Designing an antibody Fv against the toxin CcdB

The target is CcdB from Mesorhizobium, the toxin of a bacterial toxin-antitoxin pair.

Target sequence: MARYDVFAGRVEGSYLLDVQSDLLDDFKTRVVIPLLPITMTPPPMRKLHPILEINGRKLIMATHLIATVPAKELGESRLNITRHHDDIVAALDMLFQGF

Starting Fv: VH: EVQLVESGGGLVQPGGSLRLSCAASGFTFSRYVMNWVRQAPGKGLEWVGFIVEILESTTTEYSTSVKGRFTISRDNSKNTLYLQMNSLRAEDTAVYYCARLYGMVAFDFWGQGTLVTVSS VL: DIQMTQSPSSLSASVGDRVTITCRASSSVDAVHWYQQKPGKAPKLLIYDTSKLASGVPSRFSGSGSGTDYTLTISSLQPEDFATYYCQQHYSLPWTFGQGTKLEIK

Predicted starting complex, target first:
Amino acid sequence: MARYDVFAGRVEGSYLLDVQSDLLDDFKTRVVIPLLPITMTPPPMRKLHPILEINGRKLIMATHLIATVPAKELGESRLNITRHHDDIVAALDMLFQGF
Amino acid sequence: EVQLVESGGGLVQPGGSLRLSCAASGFTFSRYVMNWVRQAPGKGLEWVGFIVEILESTTTEYSTSVKGRFTISRDNSKNTLYLQMNSLRAEDTAVYYCARLYGMVAFDFWGQGTLVTVSS
Amino acid sequence: DIQMTQSPSSLSASVGDRVTITCRASSSVDAVHWYQQKPGKAPKLLIYDTSKLASGVPSRFSGSGSGTDYTLTISSLQPEDFATYYCQQHYSLPWTFGQGTKLEIK
Repeated sequence: MARYDVFAGRVEGSYLLDVQSDLLDDFKTRVVIPLLPITMTPPPMRKLHPILEINGRKLIMATHLIATVPAKELGESRLNITRHHDDIVAALDMLFQGF
Repeated sequence: EVQLVESGGGLVQPGGSLRLSCAASGFTFSRYVMNWVRQAPGKGLEWVGFIVEILESTTTEYSTSVKGRFTISRDNSKNTLYLQMNSLRAEDTAVYYCARLYGMVAFDFWGQGTLVTVSS
Repeated sequence: DIQMTQSPSSLSASVGDRVTITCRASSSVDAVHWYQQKPGKAPKLLIYDTSKLASGVPSRFSGSGSGTDYTLTISSLQPEDFATYYCQQHYSLPWTFGQGTKLEIK
């Protein structure tokens, strides 16, 4: 289980992005953000809700829905999106700092 | 088999309130976005709103025609979707369908509907 | 709001005919979905994501299109296909349907 791993979401058709540092792997919880089909959201806020193309699908990172889940509830990683690091970090900065 | 059964429709006066229920079975209810869609007599379909529980958050969205007057809720322990309708108007007269969203894109299962008539 | 306009609003056809129904969005959408509704019944999903058949839907139904212009085609009408057909967009909230196309037996 690694930072920027993507898991199947609890709601059919959604995913969860792991944004927790690998230094915190001992914790029984993970900090995750939902990835939702673009069709499910109100118009996205710039920078806060980046659109990430993952295996040909456009997903919105719903950064405002960040939450902690038990690590045991996450299944197997479907992929890792470290290549989107800059967009993910910018969204987290927008959430916590507003810029 | 997937089943959605609406109930609670009836005749109500303008300004009144009514609560609709939709009993779900044959699937894991909590994993799906649930919707209300309505159809005025002899008219087309109108999406009313949805409810979904994403992680620790319950998200609802409404059409502009009902926002502020209607409230969607769900009880996952009872596999039941609800529509609380307040400040009802004649233009709210319709058959109300409960619908499941497949893959977060399309309504793959619908109930048979319950009629709400708003009339003096 | 994205308005969905269907054409024609009604048509008459015979068993065995090829029928095409169009749906135009007021602004570009990524896909449309199609529903069939028979009198006194709930709508039923036919096609999602423009061209993908829902489970149990016969192959005589097909969909195509992009941007603002979408079509539903029935290649050889059967008696059970006489119904009202609706297109829908899920691109932008509020989600909207076309006004419907009633397909009647000639």

The site combines a loop from G9 to S14, hydrophobic residues including L16, P34, L36 and L65, and a short helix from I38 to M40, with K58 at the periphery. Target residues carry no prefix, while H: and L: mark the binder's heavy and light chains, each numbered sequentially. All structures and binding outcomes here come from computation rather than measurement. Each mutant is built on, and compared with, the best design so far, called the template.

1. With H:G103K and L:L93Q in place, the binder is predicted to outperform the template. Leucine only grazes M40 and T41, whereas glutamine hydrogen-bonds to the T39 backbone. The lysine trades glycine's backbone hydrogen bond to E12 for packing against that residue, and H:I54 shifts from L36 to V11. Either substitution could be responsible, and both are carried forward.

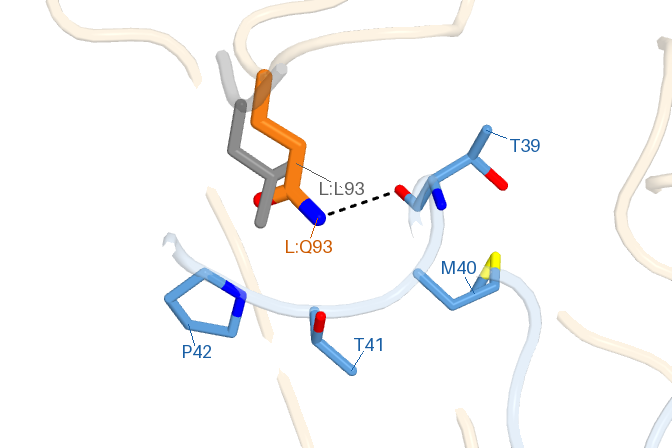
L:L93Q beside T39, M40 and T41, with the old side chain gray, the new one orange and target residues blue. Here and below, any dashes link polar atoms that lie close in one sampled model; a bond that most other predictions lack is treated as absent in the text.

2. Relative to the template, H:L55Q, H:K103A and H:M104Y make the predicted interaction far weaker. The mutant cannot be placed reliably, so its contacts are unknown. In the template, H:L55 lies against R10, L16, P34 and A67, H:K103 against E12, and H:M104 between the loop and M40. Polar glutamine and bulky tyrosine may fit those spaces poorly. The template stays.

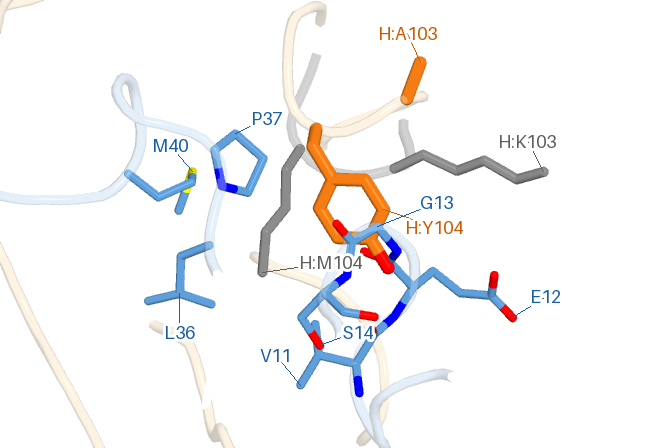
H:M104Y and H:K103A near V11, E12, P37 and M40, with the mutant laid onto the template's pose.

3. With H:S30H and H:R31K included, the binder is expected to track the template closely. Histidine, like serine, merely brushes V11. Lysine keeps the backbone-to-backbone hydrogen bond with E12 but loses arginine's salt bridge there and its hydrogen bond to the R10 backbone. Those side-chain contacts therefore look dispensable. Neither substitution is kept.

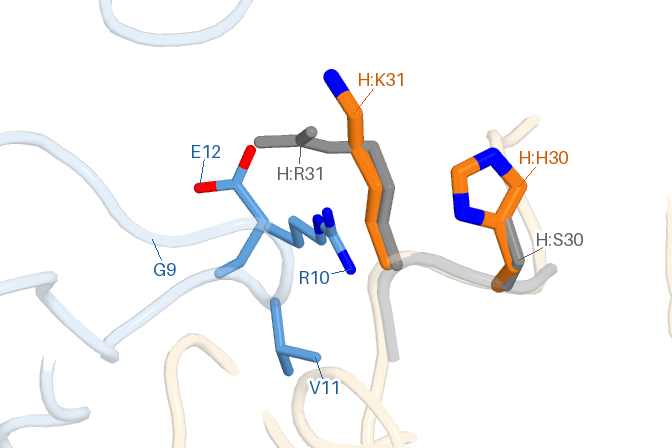
H:R31K and H:S30H alongside R10, V11 and E12.

4. The combination of H:L55Y, H:K103S and L:H90Y seems to hurt predicted binding. The Fv docks differently: H:Y55 leaves the leucine's patch for P44, M45, R46 and I51, H:S103 moves from E12 to M40 and P42, and L:Y90 reaches R10, V11 and M40 instead of T39. Tyrosine may be too large for the original space at H:55, although any of the substitutions could drive the move. The template stays.

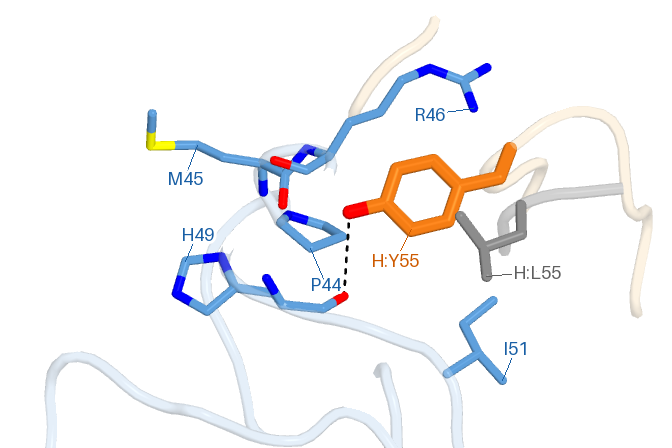
H:L55Y near P44, M45, R46 and I51, with the template laid onto the new pose.

5. The binder bearing H:R31N and H:V33F is modelled to engage the target far less tightly than the template does. Asparagine keeps only the backbone bond to E12, much as the tolerated lysine did, so suspicion falls on phenylalanine. Valine touches just M40, but the ring also reaches V11, while H:I54 loses V11 and L65 and H:L55 loses R10. The added bulk may displace CDR-H2. The mutant is dropped.

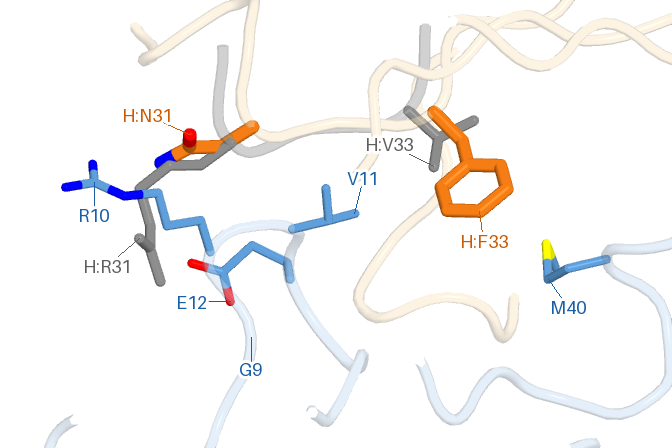
H:R31N and H:V33F with R10, V11, E12 and M40.

6. Modelling says that H:R31H, H:E53M and H:M104T greatly weaken the interface. No dependable docking arrangement emerges. H:E53 had only skimmed V11, so the other positions have more to lose. Short, branched threonine probably cannot follow methionine's path from V11 to M40, but its effect cannot be separated from the others. The template stays.

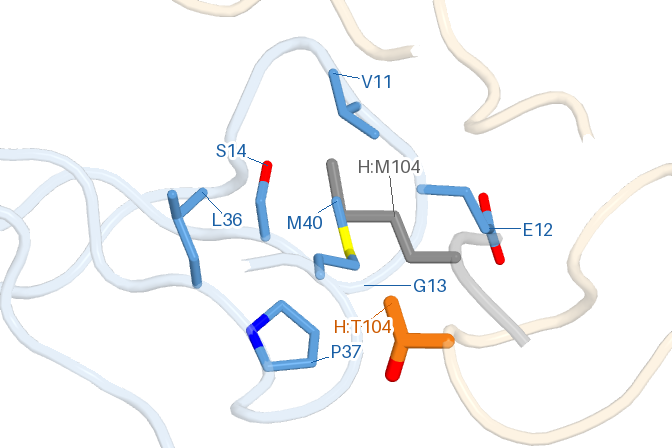
H:M104T among V11, S14, L36, P37 and M40.

7. With H:M104G and L:Q93K in place, the binder is predicted to underperform the template. Glycine replaces methionine's broad packing with a backbone hydrogen bond to T39, and the lysine bonds to the T41 backbone rather than that of T39. H:L55 also loses A67, and H:L101 loses M40. New contacts elsewhere, such as H:T59 with P42, apparently do not compensate. Neither substitution is kept.

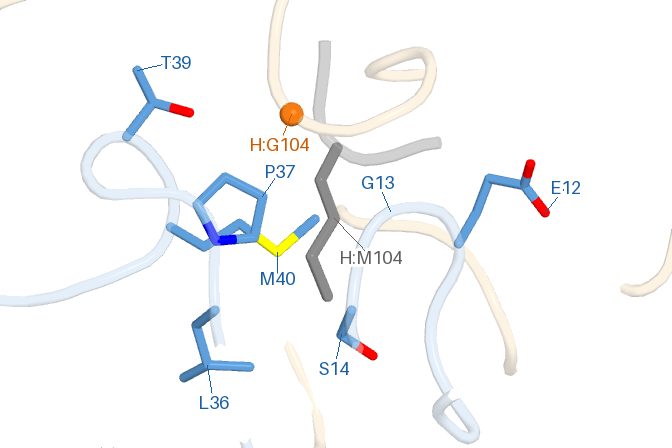
H:M104G near S14, P37, T39 and M40.

8. Relative to the template, L:D30E and L:H90N make the predicted interaction stronger. Aspartate has no stable partner, while glutamate, one methylene longer, forms a salt bridge with K58. Asparagine rests against T39 as histidine did, L:W95 adds packing with T39, and H:L101 loses M40. The salt bridge is a plausible source of the gain, though it is not tested alone. This mutant becomes the template.

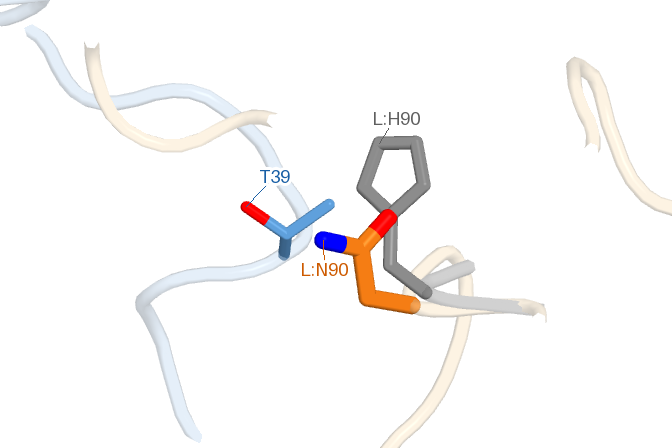
L:H90N next to T39.

9. With H:R31M and H:F50M included, the binder is expected to fall far short of the template. H:M31 still contacts E12, giving up polar interactions that looked dispensable in mutant 3. H:M50 still touches M40, but L:W95 no longer does. The phenyl ring may be needed to organize the aromatic surface around M40, which a flexible methionine would do poorly. The template stays.

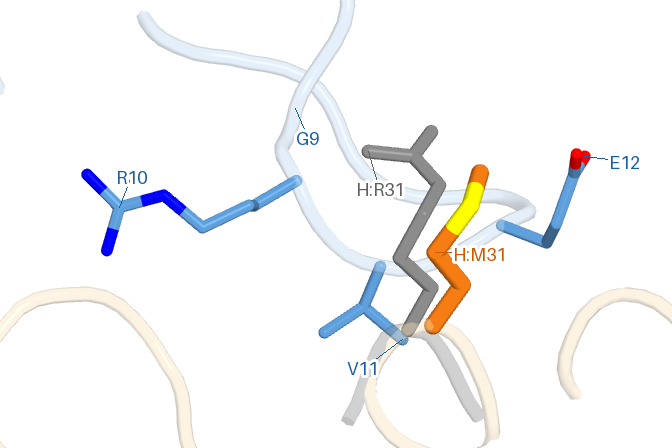
H:R31M beside R10, V11 and E12.

10. The pair H:Y32I and H:E56Q seems not to matter for predicted binding. Isoleucine lies against E12 as tyrosine did. Glutamine gives up the salt bridge to R10 and only skirts A67 and T68, while H:R31 loses its bridge to E12 and H:L55 its contact with R10. These charge pairs apparently contribute little, perhaps because water competes for them. The template is unchanged.

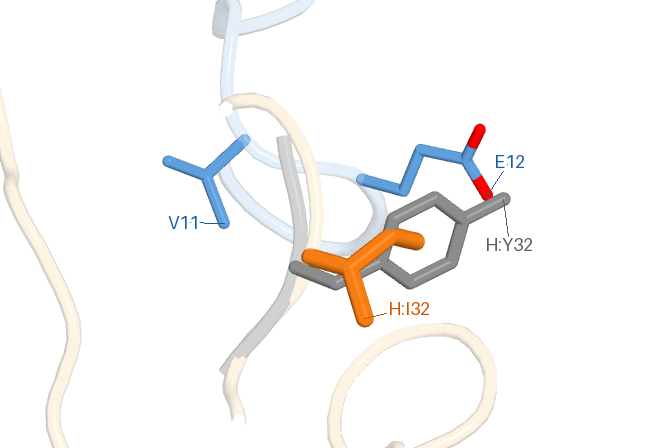
H:Y32I beside V11 and E12.

11. The binder bearing H:L55E and L:Y91I is modelled to engage the target less tightly than the template does. Isoleucine preserves the contact with I38. Glutamate keeps L16 and A67 but loses P34, and its salt bridge to R10 merely replaces that of H:E56. Placing a carboxylate in this largely nonpolar patch probably costs more than it returns. The mutant is dropped.

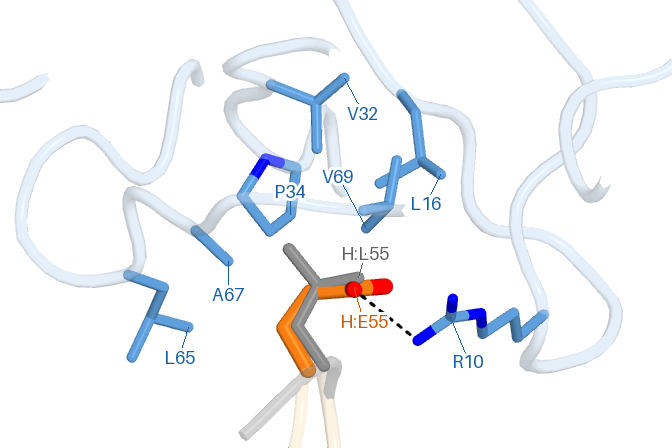
H:L55E among R10, L16, P34 and A67.

12. Modelling says that H:V52F and L:W95G weaken the interface. Phenylalanine extends from V11 to L36 and M40, but glycine forfeits tryptophan's hydrogen bond to the T39 backbone and its packing against T39 and M40. H:I54 also loses L65. The missing indole is the likelier cause, although crowding by the new ring may contribute. The template stays.

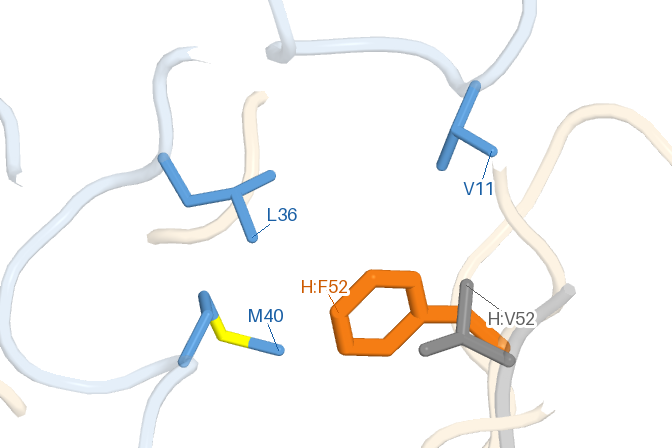
H:V52F with V11, L36 and M40.

13. With H:R31Q and H:I54M in place, the binder is predicted to underperform the template. Glutamine retains only the backbone bond to E12, and H:E56 loses R10, but similar losses were tolerated earlier. Methionine keeps V11, P34 and L65 and adds L36, so the contacts do not readily explain the decline. The stiffer isoleucine may simply fit better. Neither substitution is kept.

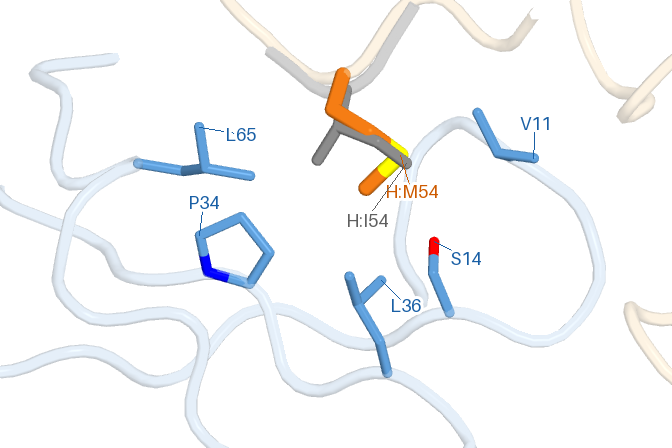
H:I54M among V11, P34, L36 and L65.

14. Relative to the template, H:S57T, L:A31W and L:Y91R make the predicted interaction stronger. Threonine, with its extra methyl, settles against L65, which serine scarcely reaches. Arginine lies against I38 as tyrosine did, and neither residue at L:31 makes a persistent target contact. The L65 packing is the visible gain, but the credit cannot be divided. All three substitutions enter the template.

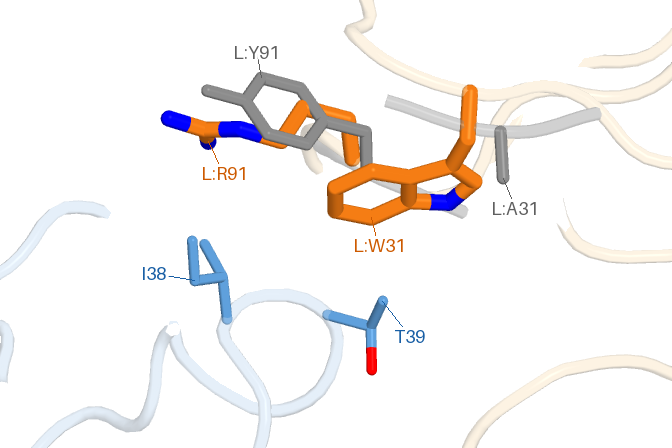
L:Y91R and L:A31W near I38 and T39.

15. With H:M104G and the reversion L:R91Y included, the binder is expected to track the template closely. Tyrosine keeps the I38 contact, and glycine again swaps methionine's packing for a backbone bond to T39. H:F50 gains T39 and T41, while L:Q93 loses its T39 bond and H:L55 loses R10 and A67. Repacking may offset these losses. Methionine is thus not essential in this background, and the decline in mutant 7 may owe something to L:Q93K. The template stays.

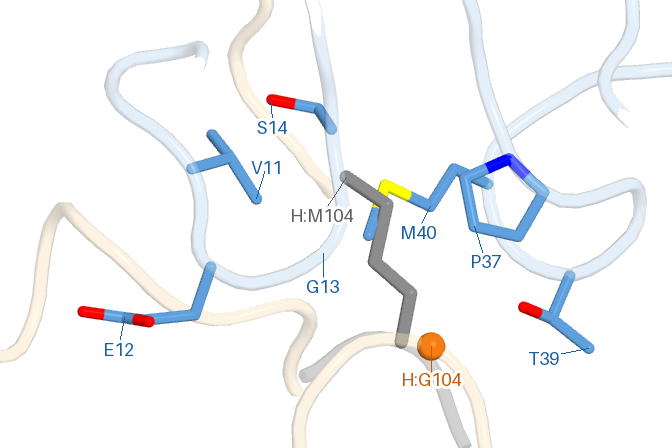
H:M104G near V11, S14, T39 and M40.

The best design is mutant 14, predicted to bind far better than the starting Fv, with a confidently modelled interface. It carries H:S57T, H:G103K, L:D30E, L:A31W, L:H90N, L:Y91R and L:L93Q.

Final Fv: VH: EVQLVESGGGLVQPGGSLRLSCAASGFTFSRYVMNWVRQAPGKGLEWVGFIVEILETTTTEYSTSVKGRFTISRDNSKNTLYLQMNSLRAEDTAVYYCARLYKMVAFDFWGQGTLVTVSS VL: DIQMTQSPSSLSASVGDRVTITCRASSSVEWVHWYQQKPGKAPKLLIYDTSKLASGVPSRFSGSGSGTDYTLTISSLQPEDFATYYCQQNRSQPWTFGQGTKLEIK

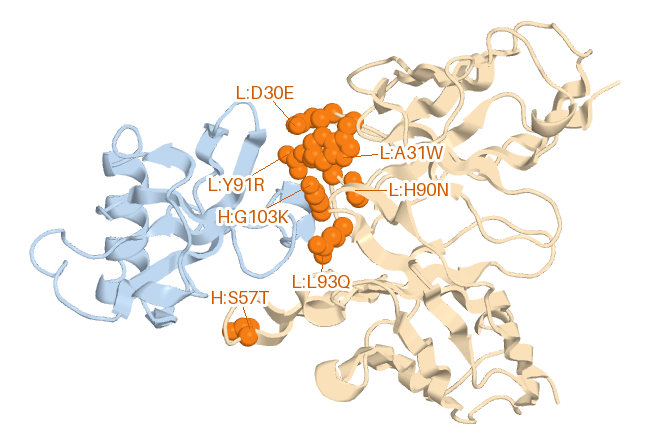
The final complex, with the target pale blue, the binder pale orange and side chains that differ from the start as orange spheres.

The predictions favor close, mostly nonpolar packing on two patches. Around M40, they favor small H:V33 beside aromatic H:F50 and L:W95, with H:M104 spanning across to the loop, although glycine can stand in there in one background. Over V11, L16, P34, L65 and A67, they favor aliphatic H:V52, H:I54 and H:L55, with threonine at H:57.

Around these patches, the preferred designs offer hydrogen bonds to the T39 backbone from L:W95 and L:Q93, a glutamate at L:30 long enough to reach K58, and lysine at H:103 against E12. The salt bridges to R10 and E12 appear optional, and L:91 contacts I38 with quite different side chains.

The predictions disfavor mutants with aromatic bulk at H:33, H:52, H:55 or H:104, polar residues at H:55, methionine at H:54, threonine at H:104, or loss of the ring at H:50 or L:95. Because substitutions were always made in groups, each of these preferences remains an inference.